# Designing a nanobody against ClpB

The target is the Clp protease ClpB from Gammaproteobacteria, possibly a single domain of it.

Target sequence: MAGPVVDLDVSDLEPPEPLLRTLAALKQLPEGHYLRMIHRMKPHLLYEHLPDLGFLADTREGRDGRCEVYLWREGDAAAAQAASQASAGLPPWRE

Starting nanobody, numbered sequentially along the chain: QVQLVESGGGLVQPGRSLRLSCAASGYTLRGAIVAWYRQAPGKQRELVASIIVKDSTIYADSVKGRFTISRDNGKNTVYLQMNSLKPEDTAVYYCNVVEKNYWGQGTQVTVSS

The two are predicted to dock like this:
Amino acid sequence: MAGPVVDLDVSDLEPPEPLLRTLAALKQLPEGHYLRMIHRMKPHLLYEHLPDLGFLADTREGRDGRCEVYLWREGDAAAAQAASQASAGLPPWRE
Amino acid sequence: QVQLVESGGGLVQPGRSLRLSCAASGYTLRGAIVAWYRQAPGKQRELVASIIVKDSTIYADSVKGRFTISRDNGKNTVYLQMNSLKPEDTAVYYCNVVEKNYWGQGTQVTVSS
């Protein structure tokens, strides 16, 4: 069974709302959960903030061509495993 | 109980300045993602400015260089300094704690000659 997912679709929002909403969701992310963030493109500015918050990311190309970013707390093995299982069938995000 | 109280709005002439305050009770603003939004009649609410992790700030393009968001942790208050005001800045301005979705009641800013 896939682990707990929190879904966040920011693909219809204009900058800087995607960044703001994602950071807020990460602050509220429960232990054992990963965030699946859907965006029109790779959210370059987000990655600059992840180390300060203690999060890791895995960025994939979704089946519909949108960017799927899987995010979890560093050291949360259950979340990391669940995120890896959920993303395994998707190719790495393209350039 | 959490309350966000905005103040500092008013009627001003173009080119003038206002400082908005968002004072919180029942919730500590230190480290919180706090945003100012505005909504003009007939328009969608839009993000104006936010103070985020490590007090880094972000701004809408329409206000960049004119508005400054800041936080005073000793007073549990976030400010929006609005310089060089234009008629298109006319709106109700709202304070929001983004991760908790707490909102204030808003303060009216009207810029008119």

Nothing here is measured: all structures and effects on binding are a model's predictions.

## The three binding loops

The first round pairs two CDR2 substitutions, V53->T/S56->I. In the starting design, V53 rests against target H49 and L53, while S56 only grazes that histidine. Predicted binding is essentially unchanged, so the starting design remains the parent, the best design so far. I56 takes over the contacts that T53 gives up, while binder K54 loses its salt bridge to target D52 and binder I33 leaves target L23. Gains and losses may simply cancel.

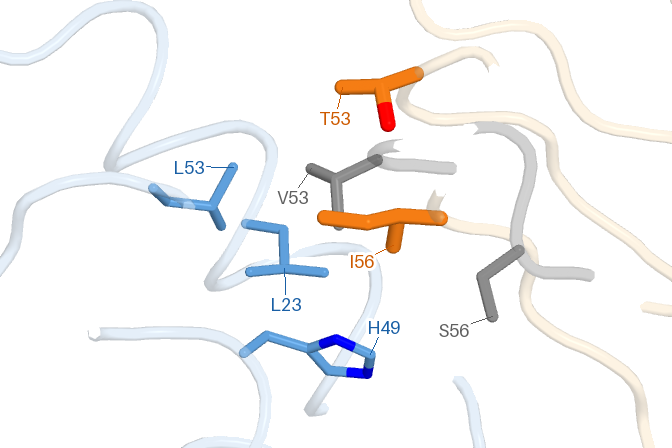
V53->T/S56->I near target L23, H49 and L53, with old side chains in gray, new ones in orange and target residues in blue. Throughout, dashed lines are the polar contacts of just the one model drawn; only those that persist from model to model count as bonds in the text.

Next, E99->W replaces a CDR3 glutamate that lies against target A24, K27 and Q28 and forms a salt bridge with the lysine. The substitution is predicted to impair binding severely. No reliable pose emerges, but losing the charge and adding a bulky ring are both plausible causes.

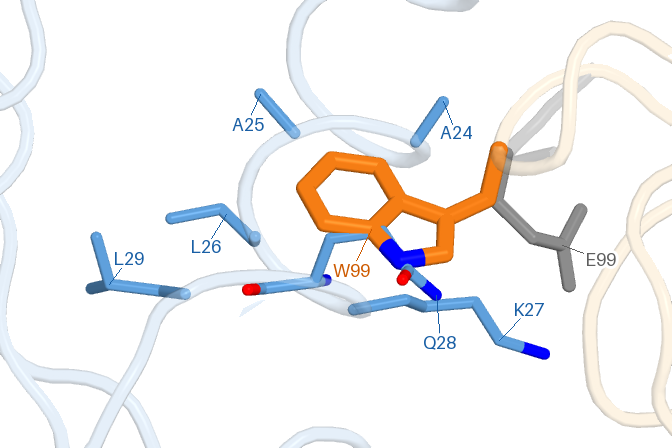
E99->W overlaid on the parent's pose, near target A24, K27 and Q28.

A35->Y/I52->L changes a CDR1 alanine that just reaches target L20 and a CDR2 isoleucine that sits against target L23. The modelled interaction gets much weaker. The nanobody cannot be placed with confidence; tyrosine may crowd the interface, though either substitution could be responsible.

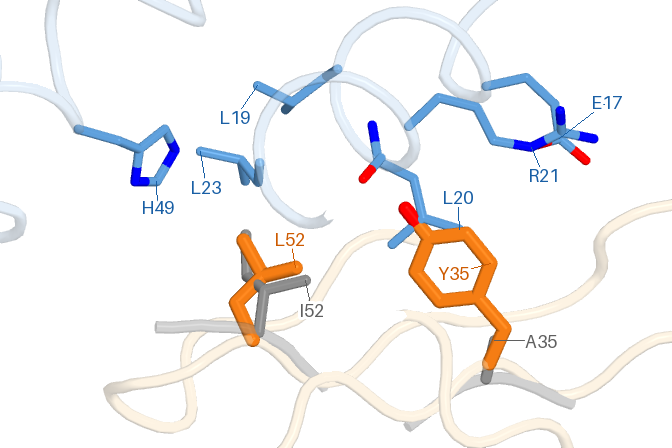
A35->Y/I52->L overlaid on the parent's pose, near target E17, L20 and L23.

In G31->R/V98->N, the original glycine makes a backbone hydrogen bond to target K27, and the valine covers target L20 and A24. The predicted effect is strongly negative, and the pose is uncertain. A polar amide probably suits that nonpolar patch poorly, but replacing glycine could also strain CDR1.

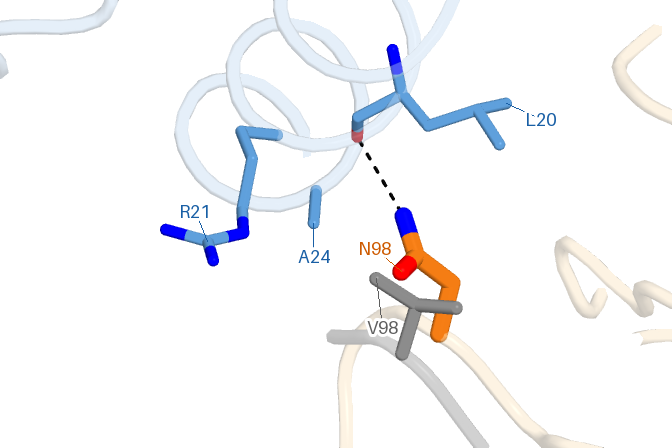
V98->N beside target L20, R21 and A24.

A35->S adds just a hydroxyl to the alanine that brushes target L20. This is predicted to destabilize the complex greatly. There is no dependable pose to inspect, but the site may have little room for extra bulk or polarity, which would also fit the tyrosine variant.

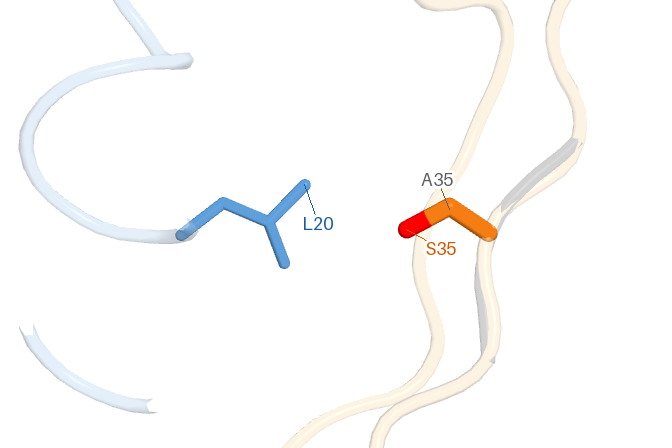
A35->S overlaid on the parent's pose, beside target L20.

## CDR2 and the charged contacts

Still on the starting design, S50->A/S56->R replaces two serines, one against target L20 and the other at the edge of target H49. The pair is predicted to improve binding, and this design becomes the parent. A50 keeps the leucine contact, while R56 hydrogen-bonds to target H49 and forms a salt bridge with target D52; binder V53 loses touch with the histidine. Both changes make chemical sense, a nonpolar group beside leucine and a positive charge beside aspartate, but this round cannot divide the credit.

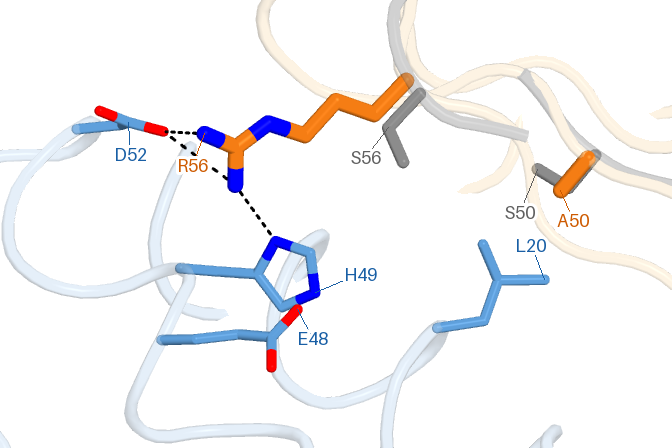
S50->A/S56->R with target L20, E48, H49 and D52.

R56->H then exchanges the arginine that bonds to target H49 and D52. The predicted effect is neutral, and the parent keeps R56. H56 leans on target H49 without either bond, which suggests that the salt bridge is dispensable or that ring packing compensates for it.

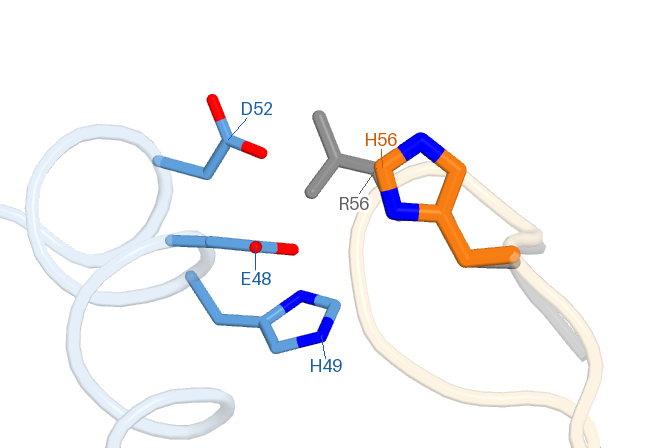
R56->H beside target E48, H49 and D52.

E99->I puts a branched hydrocarbon in place of the glutamate that pairs with target K27 and touches target A24 and Q28. The variant is predicted to bind far more weakly. Its pose is unresolved, but isoleucine is much smaller than tryptophan, so the missing charge now looks a likelier common cause than bulk.

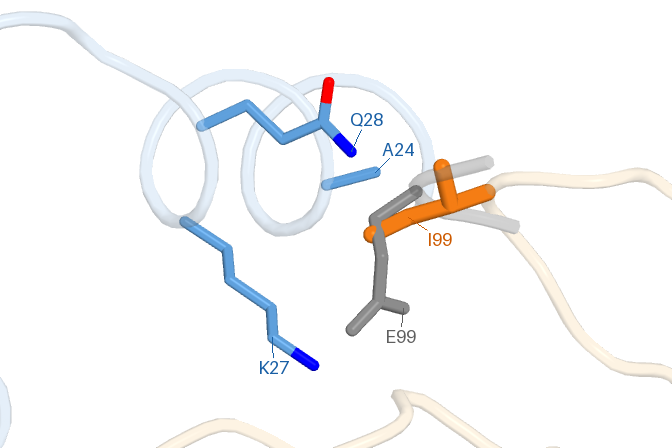
E99->I beside target A24, K27 and Q28.

V53->I/R56->S enlarges the valine touching target L53 and returns the arginine bonded to target H49 and D52 to serine. The modelled interaction stays about as strong, and neither substitution is kept. I53 reaches both target H49 and L53, whereas S56 makes almost no contact. The extra packing may offset the lost bonds.

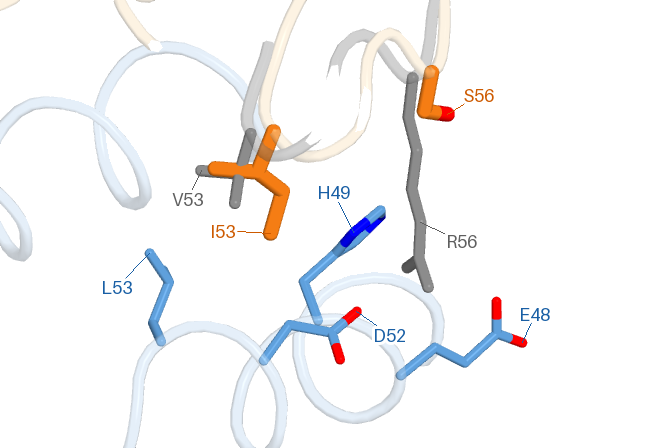
V53->I/R56->S with target H49, D52 and L53.

V53->I/Y59->R makes the same change beside target L53, this time with R56 in place, and replaces a tyrosine that skims target P16. The predicted effect is positive, and both substitutions pass into the parent. I53 again spans target H49 and L53, while R59 remains marginal. The contacts point to better packing by isoleucine, although neither substitution is tested alone.

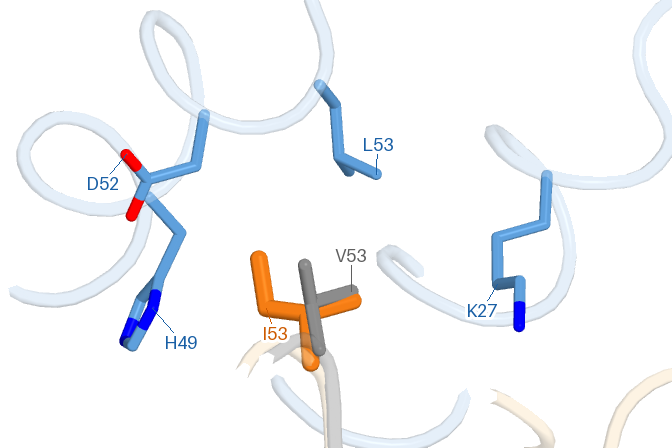
V53->I with target K27, H49, D52 and L53.

## Around the target helix from L20 to Q28

In this parent, binder I33 of CDR1 lies across target L20, L23, A24 and K27. I33->Q/R59->N changes it along with the arginine that grazes target P16. Together they are predicted to impair binding greatly. Q33 keeps only target L23 and A24, and N59 stays peripheral. CDR2 contacts shift too: binder I53 trades target H49 for L23, and binder K54 swaps its salt bridge with target D52 for a hydrogen bond to that residue's backbone. An amide on a nonpolar helix face is the likelier cause, though it is not isolated.

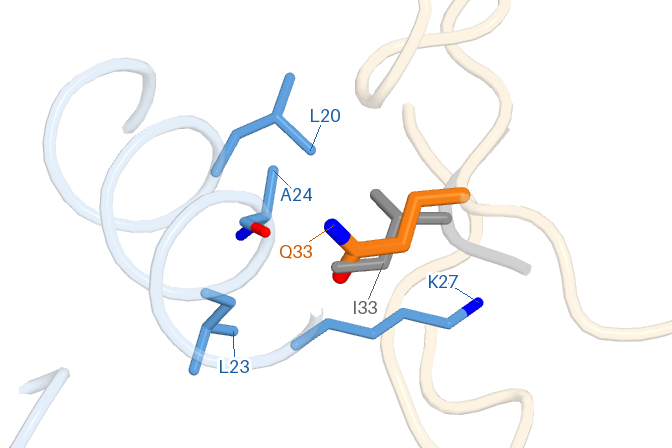
I33->Q against target L20, L23, A24 and K27.

One position earlier, A32->Y enlarges an alanine that hardly meets target K27. Predicted binding holds steady, and the parent is unchanged. Tyrosine makes no more contact than alanine does, so its ring probably lies outside the interface.

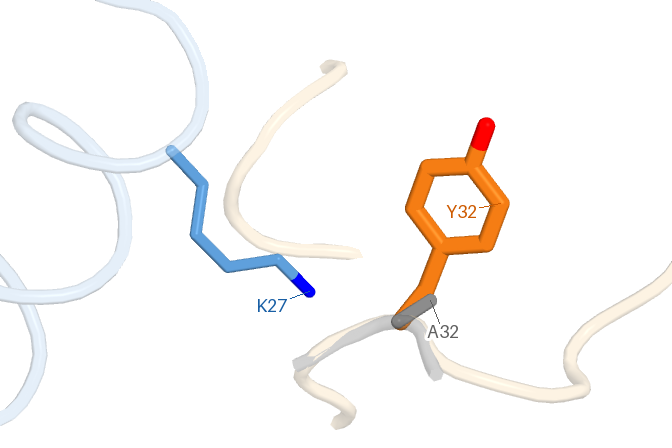
A32->Y near target K27.

E99->D shortens by one carbon the side chain that contacts target A24, K27 and Q28, while preserving its charge. The modelled interaction becomes far weaker. D99 still touches target A24 and Q28 but loses the lysine and its salt bridge, and binder I33 comes away from target L20. Charge alone seems insufficient: the carboxylate apparently needs glutamate's reach.

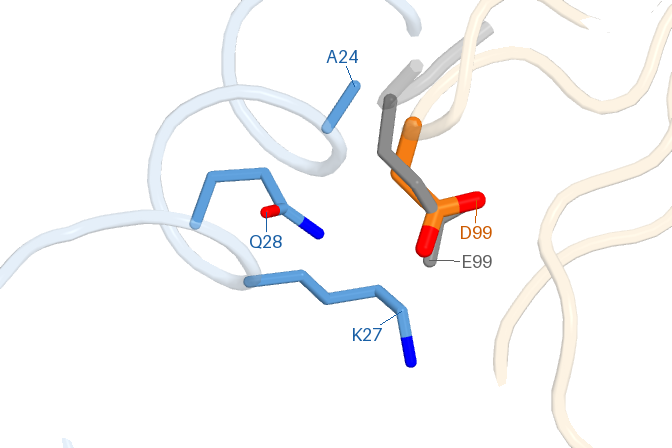
E99->D beside target A24, K27 and Q28.

R30->S/R56->L removes two arginines. R30 has no persistent target contact, whereas R56 bonds to target H49 and D52. The pair is predicted to destabilize the complex markedly. S30 stays clear of the target, and L56 only rests on target H49. Elsewhere, binder I33 loses target L20, binder I53 loses target H49, and binder K54 loses its salt bridge. Earlier variants give up R56 at little predicted cost, so its lost bonds are an incomplete explanation; leucine itself or the removal of R30 may unsettle the loops.

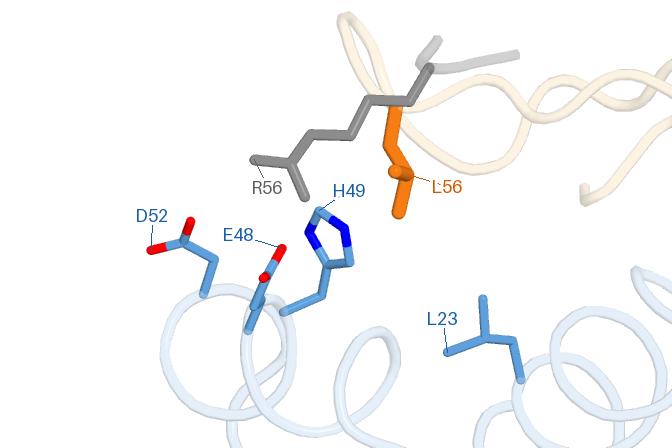
R56->L with target L23, E48, H49 and D52.

I52->S places a small polar residue where isoleucine meets target L23. The predicted effect is large and negative. Serine scarcely reaches the leucine, and the same three contacts of binder I33, I53 and K54 disappear as in the previous round. Binder I53 now touches target K27, and binder I58 touches target L19. Isoleucine at position 52 probably fills a nonpolar space that keeps CDR2 seated.

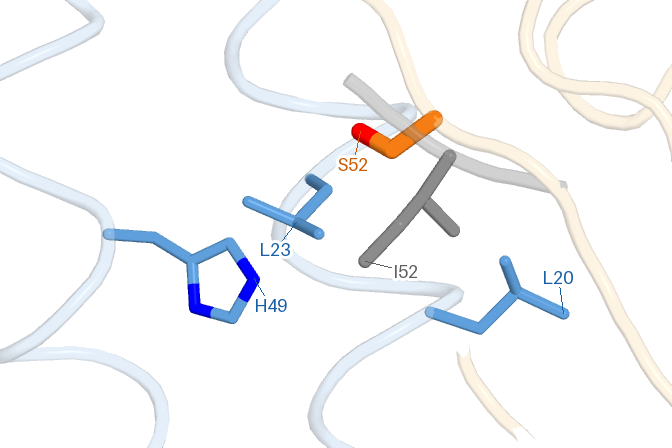
I52->S beside target L20, L23 and H49.

I33->L moves the branch point of the side chain lying over target L20, L23, A24 and K27. This variant is predicted to bind more tightly and becomes the parent. L33 retains target L23, A24 and K27, while both it and binder I58 let go of target L20. The contacts do not explain the gain; leucine may simply fit with less strain.

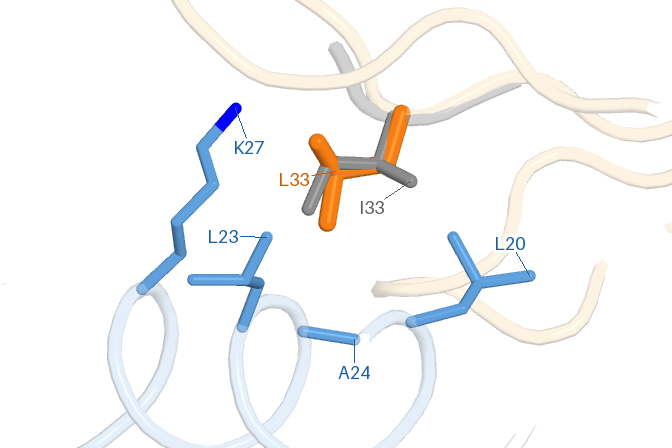
I33->L against target L20, L23, A24 and K27.

L33->F puts an aromatic ring where that leucine meets target L23, A24 and K27. It is predicted to impair binding, so leucine stays. F33 touches the same residues and binder I58 gains target L19 and L20, but binder I52 loses target L23 and binder E99 loses target A24. The larger ring may push its neighbours off the helix.

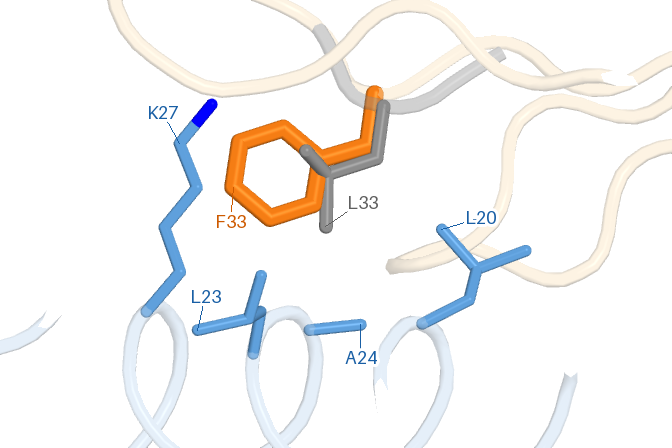
L33->F against target L20, L23, A24 and K27.

K54->R/E99->S alters two salt-bridging residues, the lysine paired with target D52 and the glutamate paired with target K27. The variant is predicted to bind much more weakly. R54 touches target D52 without a salt bridge, S99 holds only target Q28 through packing and a backbone hydrogen bond, and binder L33 loses target K27. This agrees with every other replacement of E99, although R54 may share the blame.

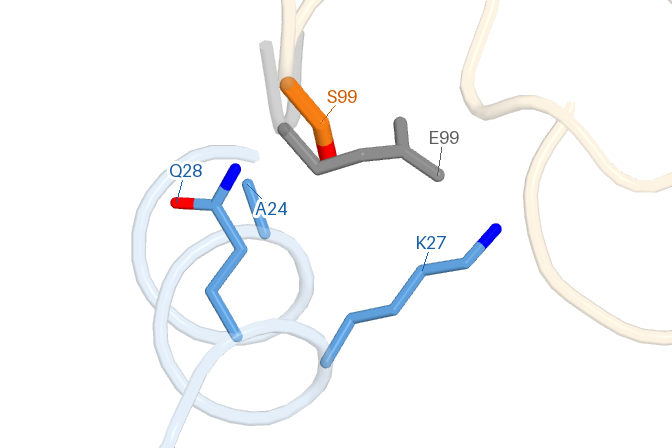
E99->S beside target A24, K27 and Q28.

## The whole interface

The best design carries I33->L/S50->A/V53->I/S56->R/Y59->R. It is predicted to bind much more tightly than the starting nanobody, and its interface is modelled with confidence.

Final sequence: QVQLVESGGGLVQPGRSLRLSCAASGYTLRGALVAWYRQAPGKQRELVAAIIIKDRTIRADSVKGRFTISRDNGKNTVYLQMNSLKPEDTAVYYCNVVEKNYWGQGTQVTVSS

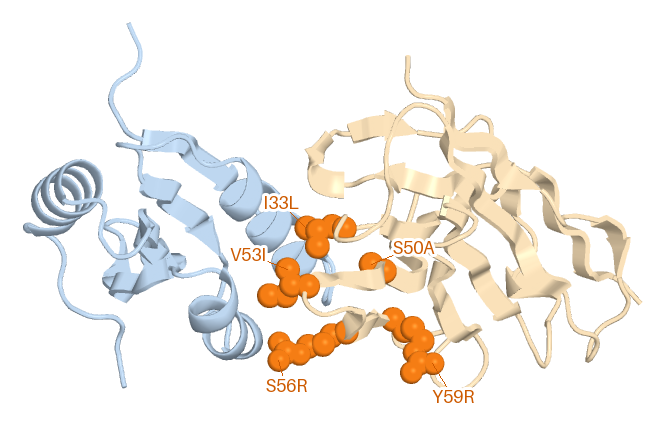
The final complex, with the target in pale blue, the binder in pale orange and side chains that differ from the start as orange spheres.

The predictions favor closely fitted aliphatic side chains over target L20, L23 and A24. The binder supplies leucine at 33, alanine at 50, isoleucine at 52 and valine at 98, with a small alanine at 35. Binder I53 extends this packing to target H49 and L53. Several contacts are present but never varied: framework Y37 hydrogen-bonds to target E17, framework L47 covers target P16, E17 and L20, and binder I58 meets target P16.

Around that core, the predictions favor complementary charges with enough reach. The clearest preference is glutamate at binder position 99, paired with target K27, which also takes a backbone hydrogen bond from binder G31. Binder K54 and R56 pair with target D52, although histidine serves about as well at 56. Binder positions 32 and 59 contribute little direct contact.

The predictions argue against shortening or neutralizing binder E99, putting serine at 35 or 52, and enlarging 33 to phenylalanine. Polar amides at 33 and 98 and leucine at 56 also look unfavorable, but that evidence comes only from paired substitutions.